# Side-chain changes in a minibinder against RecX

The target was regulatory protein RecX from Nitrospinota, possibly a single domain of it: MPDPESFKKAKAHAIRFLSYRDRSNWELAQYLKKKEYSHPVIQQTLDYLAELNYINDQRFALQWSQFQINKKKIGRSRLYFELSGKGIDKALIEKTLNTIYEDNPEKDIAAQCARKKWVSLKGVEKEKKKQRLVQFMQRRGFSSDIIYQSLKTLTESVDSENYFTQLPSAHDQD

The starting minibinder had 68 residues: MLSEEAEEVLKRVERSDPEIPASARRMIKHYFRRGGKAAVQEARRALNSGSLRSLLDKLADSAVEEDE

Predicted structure:
Amino acid sequence: MPDPESFKKAKAHAIRFLSYRDRSNWELAQYLKKKEYSHPVIQQTLDYLAELNYINDQRFALQWSQFQINKKKIGRSRLYFELSGKGIDKALIEKTLNTIYEDNPEKDIAAQCARKKWVSLKGVEKEKKKQRLVQFMQRRGFSSDIIYQSLKTLTESVDSENYFTQLPSAHDQD
Amino acid sequence: MLSEEAEEVLKRVERSDPEIPASARRMIKHYFRRGGKAAVQEARRALNSGSLRSLLDKLADSAVEEDE
Repeated sequence: MPDPESFKKAKAHAIRFLSYRDRSNWELAQYLKKKEYSHPVIQQTLDYLAELNYINDQRFALQWSQFQINKKKIGRSRLYFELSGKGIDKALIEKTLNTIYEDNPEKDIAAQCARKKWVSLKGVEKEKKKQRLVQFMQRRGFSSDIIYQSLKTLTESVDSENYFTQLPSAHDQD
Repeated sequence: MLSEEAEEVLKRVERSDPEIPASARRMIKHYFRRGGKAAVQEARRALNSGSLRSLLDKLADSAVEEDE
């Protein structure tokens, strides 16, 4: 039987930790382990908090993923890596990614990412801009197909805009 | 589920910190459901005399005061 006094203290530490944001089961376990609570006390604390619905890996994965996508524009493989680092099991990661990118199509996220990065590369030669953009988006976890679609759409839009501003033509006679 | 008084206090919490984490809101709701009017009154007093952080710290302390 875990020490009641130790369990009492572990609950208090865990609840304070949770008051700053949702945590995964693994994160909370690591936090309590760093506080040097015994395995039985940690498990009892996790079970107690799970019963109260204070921790829930499914809820954590969805909320954390939405926050990450809103904060930074990342692709499916980067988000997978980050959820794995939070100790979320593989099946739940796949389910979370499907839900997240159904509501936030990866193609649309990539287009936003590409446009923002492209602007930040002002003054860079065009072929080097493309190369740096591709590398940046690869690090953000976008697939090659999506990166090249975004690049194609972006350069077609930029080229079209430059064409119109350079030619006071019959298009403007409307 | 929650009393009208509890909902009022929860709205005060949300107004004082619009960016309050969802986890914190969830814990406050649970605290009110378990402790009823007494918990709501304690939270109201904490808000009147202290910060939102002070309320959250009281929630942690209240969780270790074992309910039977």

The site centred on the target helix running through K8, K11, I15, R16, S19 and Y20, with D22, L52, Y54 and R59 alongside. Binder helix 4 lay against that helix, with D57 and D61 forming salt bridges to target R16, and R53 reaching target S19 and Y20. From binder helix 2, M27 and H30 met target Y54, while R26 paired with target D22. All structures and binding outcomes here were computed, and none was measured experimentally.

## Design 1: V64K and E66D

V64K in helix 4 and E66D in the tail beyond it were together predicted to be advantageous. Valine had rested against target K8 and K11, whereas the lysine lay against K8 and A12. The aspartate grazed target K11, where the glutamate had made no lasting contact, and the backbone of binder A63 gained a hydrogen bond to K11. This end of the binder may have seated better, though neither change could be credited alone. Both entered the working design.

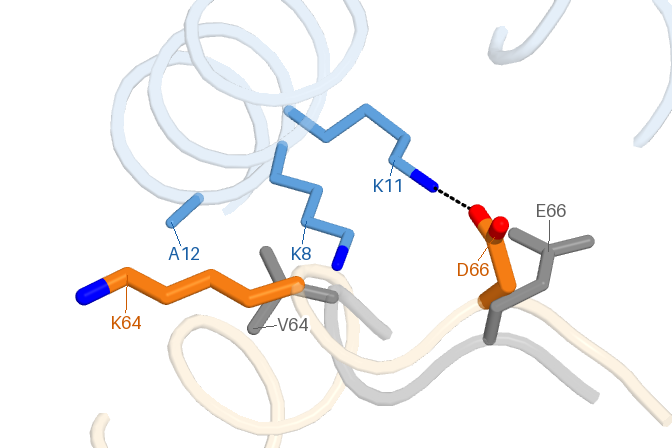
V64K and E66D beside target K8, K11 and A12, with old side chains in gray, new ones in orange and target residues in blue. The close-ups each come from a single predicted structure, whose polar contacts are dashed; a bond that most other predictions lack is treated as absent in the text.

## Design 2: I28L

In helix 2, I28L was predicted to be damaging. Neither residue made lasting contact with the target, so the contacts offered no explanation. Moving the side-chain branch may have disturbed the binder's own packing, and I28 stayed.

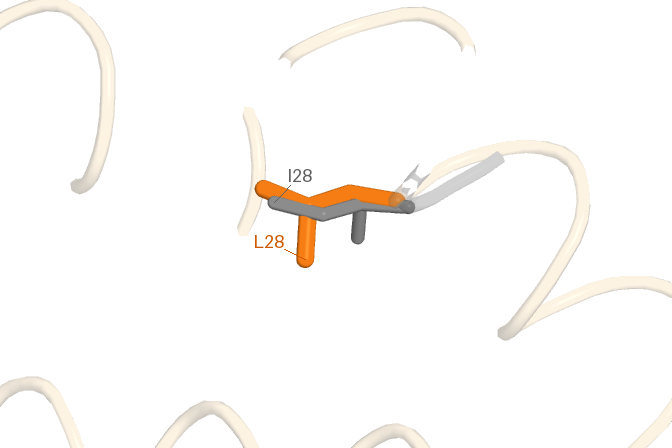
I28L, with no target residue near enough to draw.

## Design 3: H30T

The prediction for H30T, also in helix 2, was severely damaging. Histidine had lain against target L52 and Y54, but threonine reached only Y54, and the binder shifted on the target. A short, branched side chain probably could not cover this patch as the flat ring had. H30 was retained.

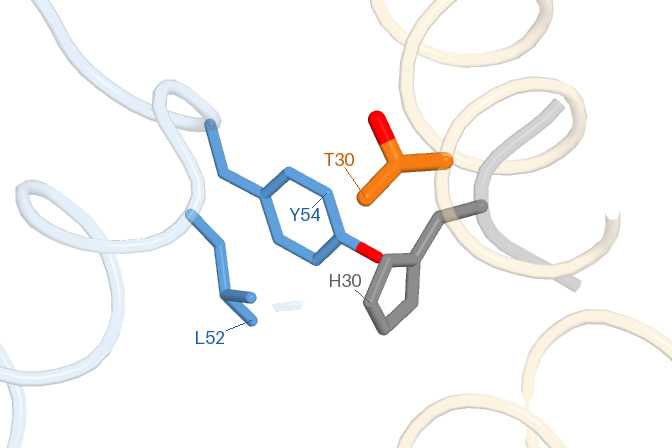
H30T with target L52 and Y54.

## Design 4: A24L

A24L, early in helix 2, was predicted to be highly damaging. Alanine had only brushed target S19, and with leucine the binder could no longer be placed reliably. The likely reading was that there was little room for a larger side chain, and the alanine stayed.

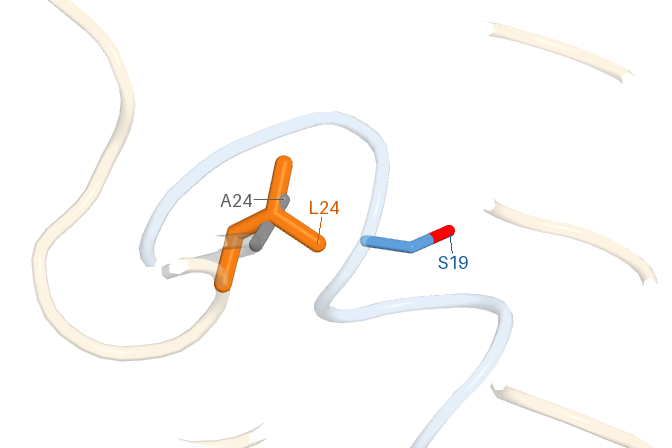
A24L next to target S19.

## Design 5: R26A

The helix 2 change R26A was predicted to be tolerated, with essentially no net effect. Arginine had formed a salt bridge with target D22 while pressing against the like-charged target R59. Alanine gave up both and touched target Y54. Elsewhere, binder A22 settled against target R59, binder S23 against target L18, and binder R53 gained a hydrogen bond to the target S19 backbone. These gains and the relief of repulsion may have offset the lost bridge. The working design was left unchanged.

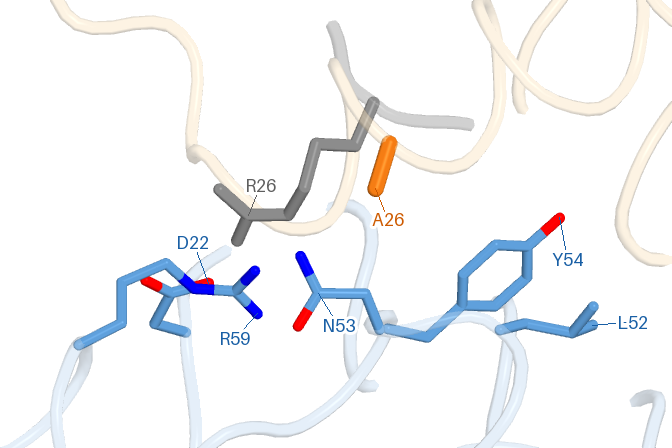
R26A among target D22, L52, N53, Y54 and R59.

## Design 6: D57L

In helix 4, D57L came out as severely damaging in the prediction and was dropped. Aspartate had formed a salt bridge with target R16, and the leucine variant found no dependable binding position. Leucine has a similar shape but no charge, suggesting that the pairing with R16 mattered.

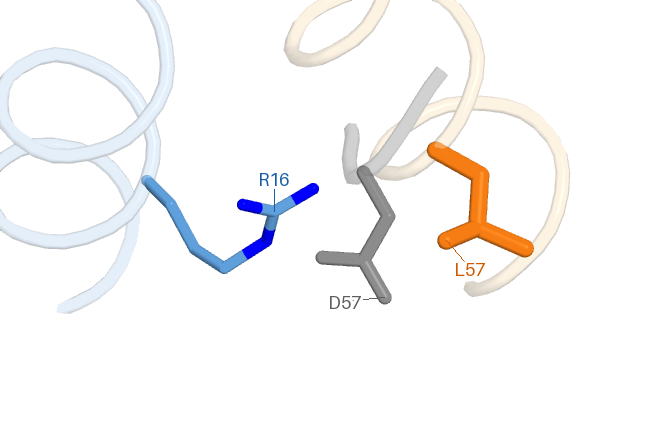
D57L laid onto the earlier design's pose, beside target R16.

## Design 7: A22V and R53K

Combining A22V in helix 2 with R53K in helix 4 was predicted to be very damaging. Binder A22 had grazed target Q63, while R53 had hydrogen-bonded to target S19 and leaned on Y20. The variant's placement was too uncertain to read contacts from. Lysine keeps the charge but lacks arginine's flat guanidinium group, a plausible cause, although the bulkier valine could also have contributed. Neither was kept.

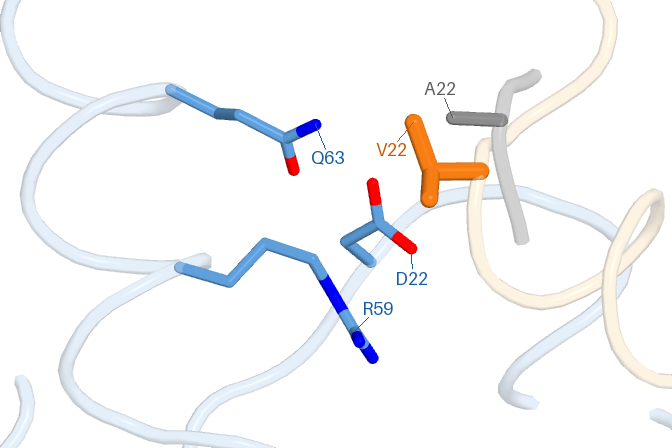
A22V with target D22, R59 and Q63.

## Design 8: A22E and R26Q

The helix 2 pair A22E and R26Q was predicted to be advantageous. Where alanine had only skimmed target Q63, glutamate lay against target R59 and hydrogen-bonded through its backbone to target D22. Glutamine rested on target Y54, giving up the arginine's bridge to D22 and its close approach to R59. Binder S23 exchanged simple packing on target D22 for backbone and side-chain hydrogen bonds, and also touched Y54.

A less positive surface probably suited R59 and let the start of helix 2 settle onto D22. Simply removing the arginine had been neutral in design 5, but the separate contributions here remained unknown. Both changes joined the working design.

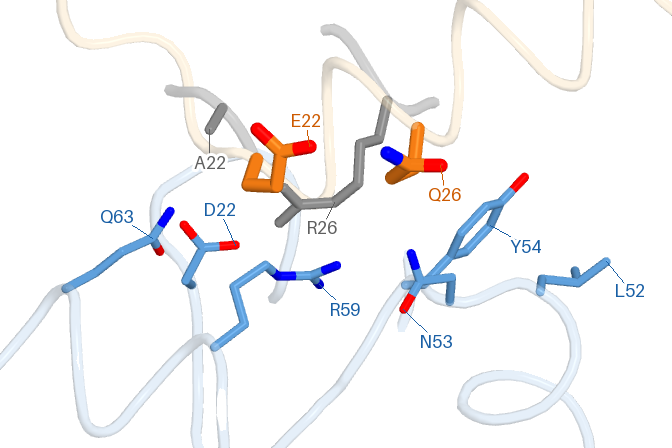
A22E and R26Q among target D22, L52, N53, Y54, R59 and Q63.

## Design 9: R53Q

On its own, R53Q was predicted to be severely damaging. Glutamine preserved the hydrogen bond to the target S19 side chain and the contact with Y20, but lost the arginine's bond to the S19 backbone. Arginine's reach, charge and spread of hydrogen-bond donors may all have counted. R53 stayed.

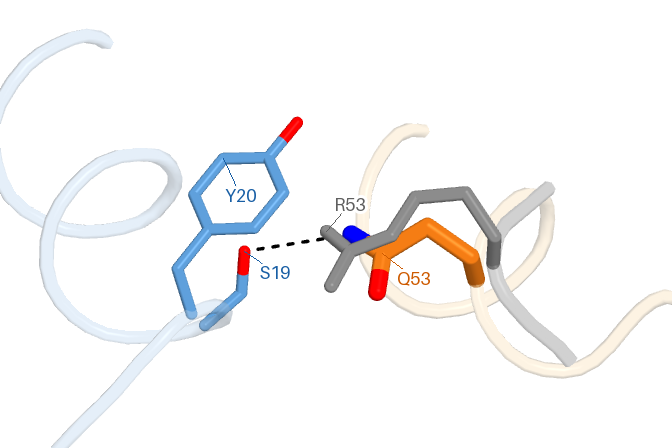
R53Q beside target S19 and Y20.

## Design 10: R53T and E68Q

R53T with the C-terminal change E68Q was computed to be highly damaging, and both were discarded. No reliable arrangement of the complex emerged. Binder E68 had held no lasting target contact, so suspicion fell mainly on threonine, which seemed too short to reach target S19 and Y20 as arginine had.

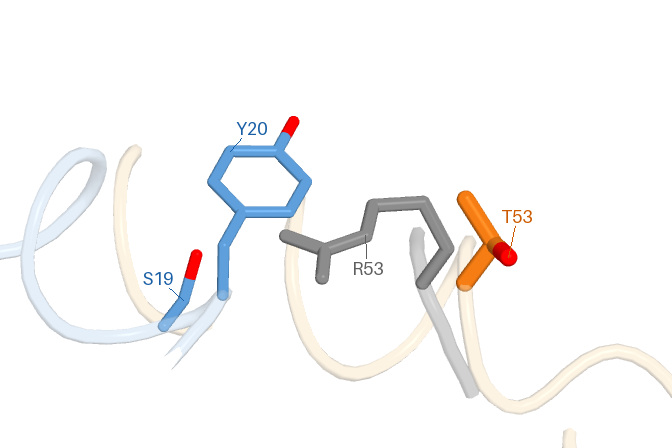
R53T beside target S19 and Y20.

## Design 11: E14R

In helix 1, E14R was predicted to be advantageous. Neither side chain engaged the target steadily, although binder D66, in the tail, gained a hydrogen bond to target Y48. The charge reversal may have acted through the binder's fold or overall electrostatics, but the contacts did not show how. R14 was carried into the working design.

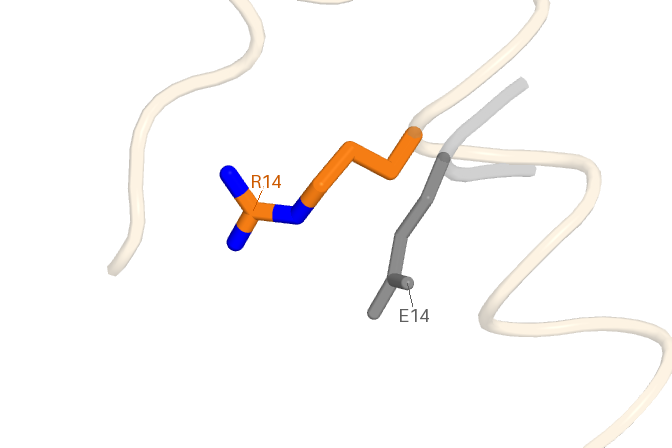
E14R, with no target residue close enough to show.

## Design 12: S49E and R53Q

S49E in helix 3, together with R53Q, was predicted to be very damaging. Position 49 had no lasting target contact before or after. Glutamine merely brushed target S19 and Y20, without the arginine's hydrogen bonds. New contacts from binder Q26 to target N53 and binder H30 to target L52 apparently did not compensate, and the pair was set aside.

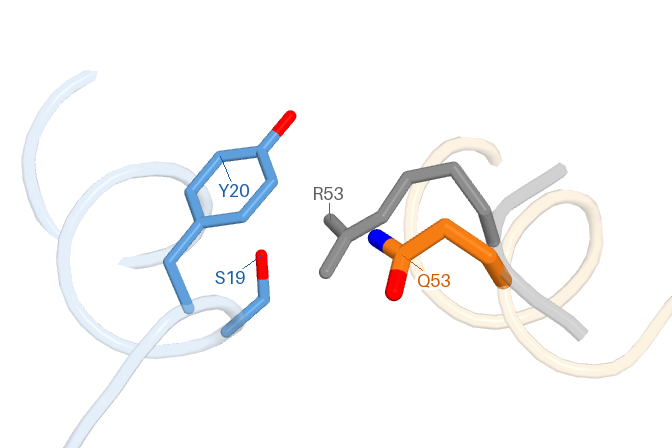
R53Q with target S19 and Y20.

## Design 13: N48E and R53Q

Pairing another helix 3 change, N48E, with R53Q gave a severely damaging prediction. Neither residue at 48 engaged the target. Glutamine still met target S19 and Y20 but missed the S19 backbone. Binder M27, A63 and K64 also lost their respective contacts with target S19, K11 and K8, suggesting a loosening along the target helix. The working design stood.

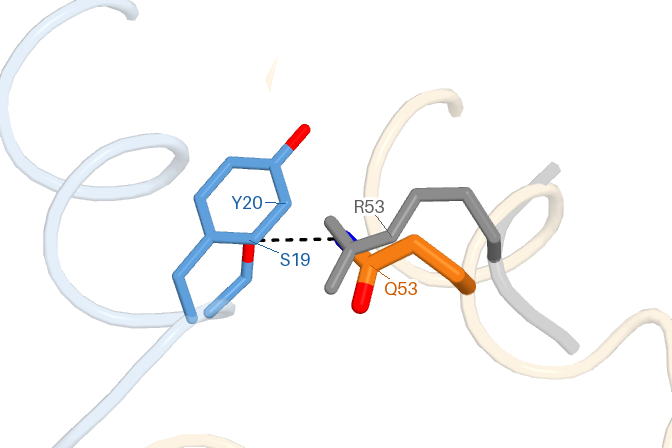
R53Q near target S19 and Y20.

## Design 14: H30T and R53Q

Together, H30T and R53Q were predicted to be highly damaging, as each had been alone. Threonine replaced the histidine's packing on target Y54 with a hydrogen bond, while position 53 lost its hold on the target. Binder Q26 gained target N53, but binder P21, M27 and K64 came away from target Y20, S19 and K8, respectively. The new contacts seemed a poor exchange, and neither change was adopted.

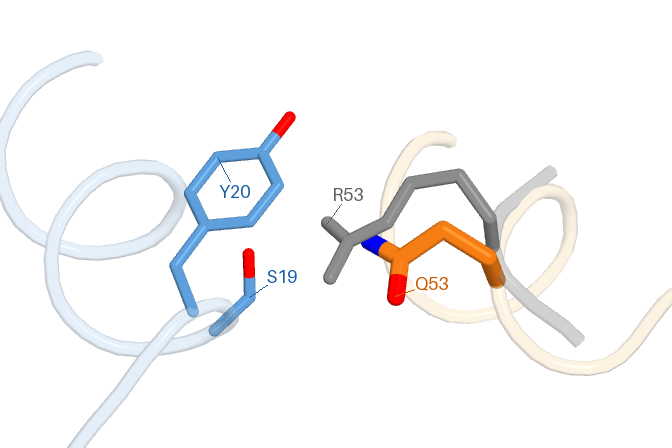
R53Q shown with target S19 and Y20.

## Design 15: P21E and D66S

The loop changes P21E and D66S were predicted to be severely damaging and were not kept. Proline had nestled against target Y20 and R21, and aspartate had hydrogen-bonded to target Y48. The variant could not be positioned with confidence. Losing proline's rigidity just before helix 2 was a plausible cause, but its effect could not be separated from that of D66S.

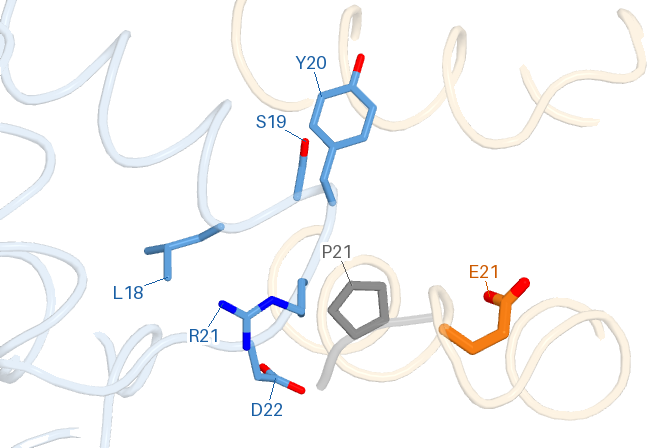
P21E laid onto the earlier design's pose, with target L18, S19, Y20, R21 and D22.

## Design 16: D57E and A60S

Within helix 4, D57E and A60S were computed to be very damaging. Glutamate kept the salt bridge to target R16, no longer packed against it, and added a hydrogen bond to target Y20. Serine touched target I15 and R16 as alanine had. However, binder M27, A63 and K64 lost their contacts with target S19, K11 and K8. Either the longer acid or a hydroxyl beside nonpolar I15 may have unsettled the helix, and both were rejected.

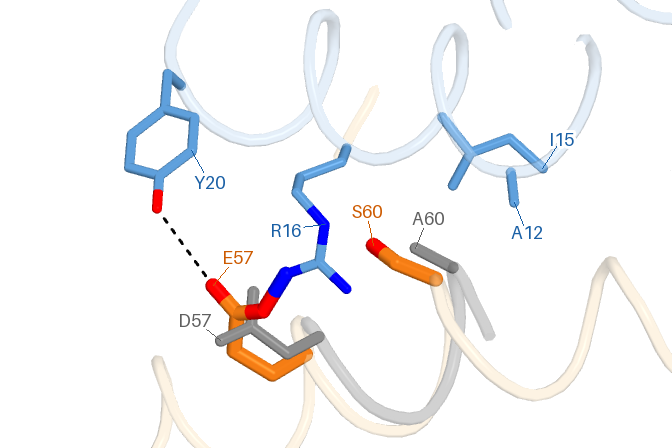
D57E and A60S with target A12, I15, R16 and Y20.

## Design 17: R53G and D66F

R53G with D66F was predicted to be highly damaging. Glycine made none of the arginine's contacts with target S19 and Y20, and may also have weakened helix 4. Phenylalanine only skimmed target K11 and Y48, forfeiting the hydrogen bond to Y48. Binder A63 traded its bond to target K11 for contact with I15, and binder P21 and M27 lost target Y20 and S19. Neither change was retained.

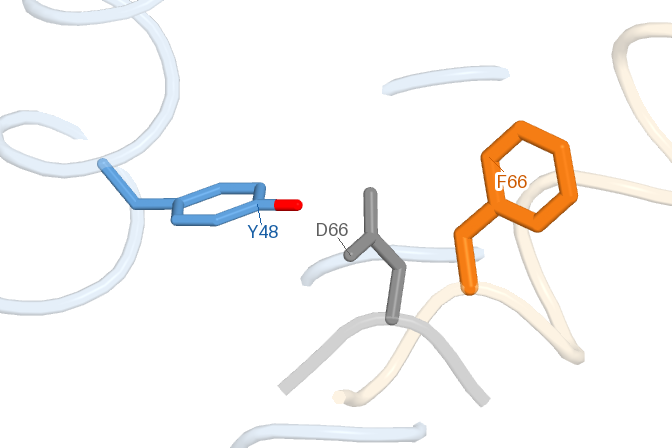
D66F beside target Y48.

## The final design and what RecX wants

The best was design 11, carrying E14R, A22E, R26Q, V64K and E66D. It was predicted to be far better than the start, with a confidently modelled interface.

Its sequence was: MLSEEAEEVLKRVRRSDPEIPESARQMIKHYFRRGGKAAVQEARRALNSGSLRSLLDKLADSAKEDDE

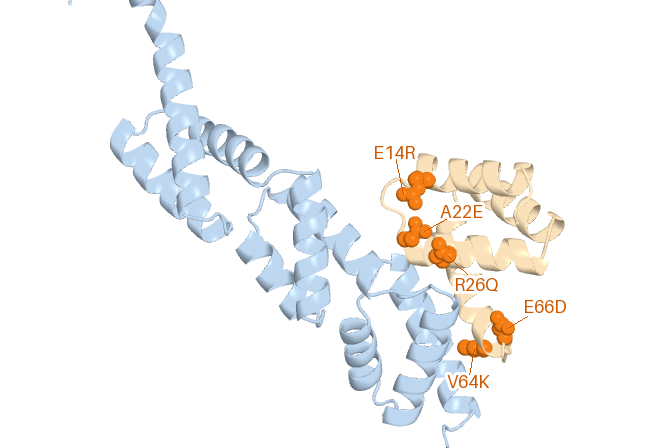
The final complex, with the target in pale blue, the binder in pale orange and side chains differing from the start as orange spheres.

Along binder helix 4, the predictions favored arginine at 53, bonding to the backbone and side chain of target S19 and lying on Y20. Every design that replaced it fared far worse, though only glutamine was tested alone. The favored arrangement also had aspartates at 57 and 61 facing target R16, L56 against target S19, and a small alanine at 60 against target I15. Farther along, binder K64 lay on target K8 and A12, the A63 backbone and D67 engaged target K11, and D66 bonded to target Y48.

Around binder helix 2, the predictions favored proline at 21, serine at 23 for hydrogen bonding to target L18 and D22, and the E22 and Q26 combination near target R59 and Y54. Nonpolar M27 covered target I15, L18 and Y54, with the ring of H30 alongside. The predictions argued against bulk at 24, threonine at 30 and a hydrophobic residue at 57, and showed no net benefit from arginine at 26. Even conservative changes, such as I28L or D57E with A60S, were disfavored.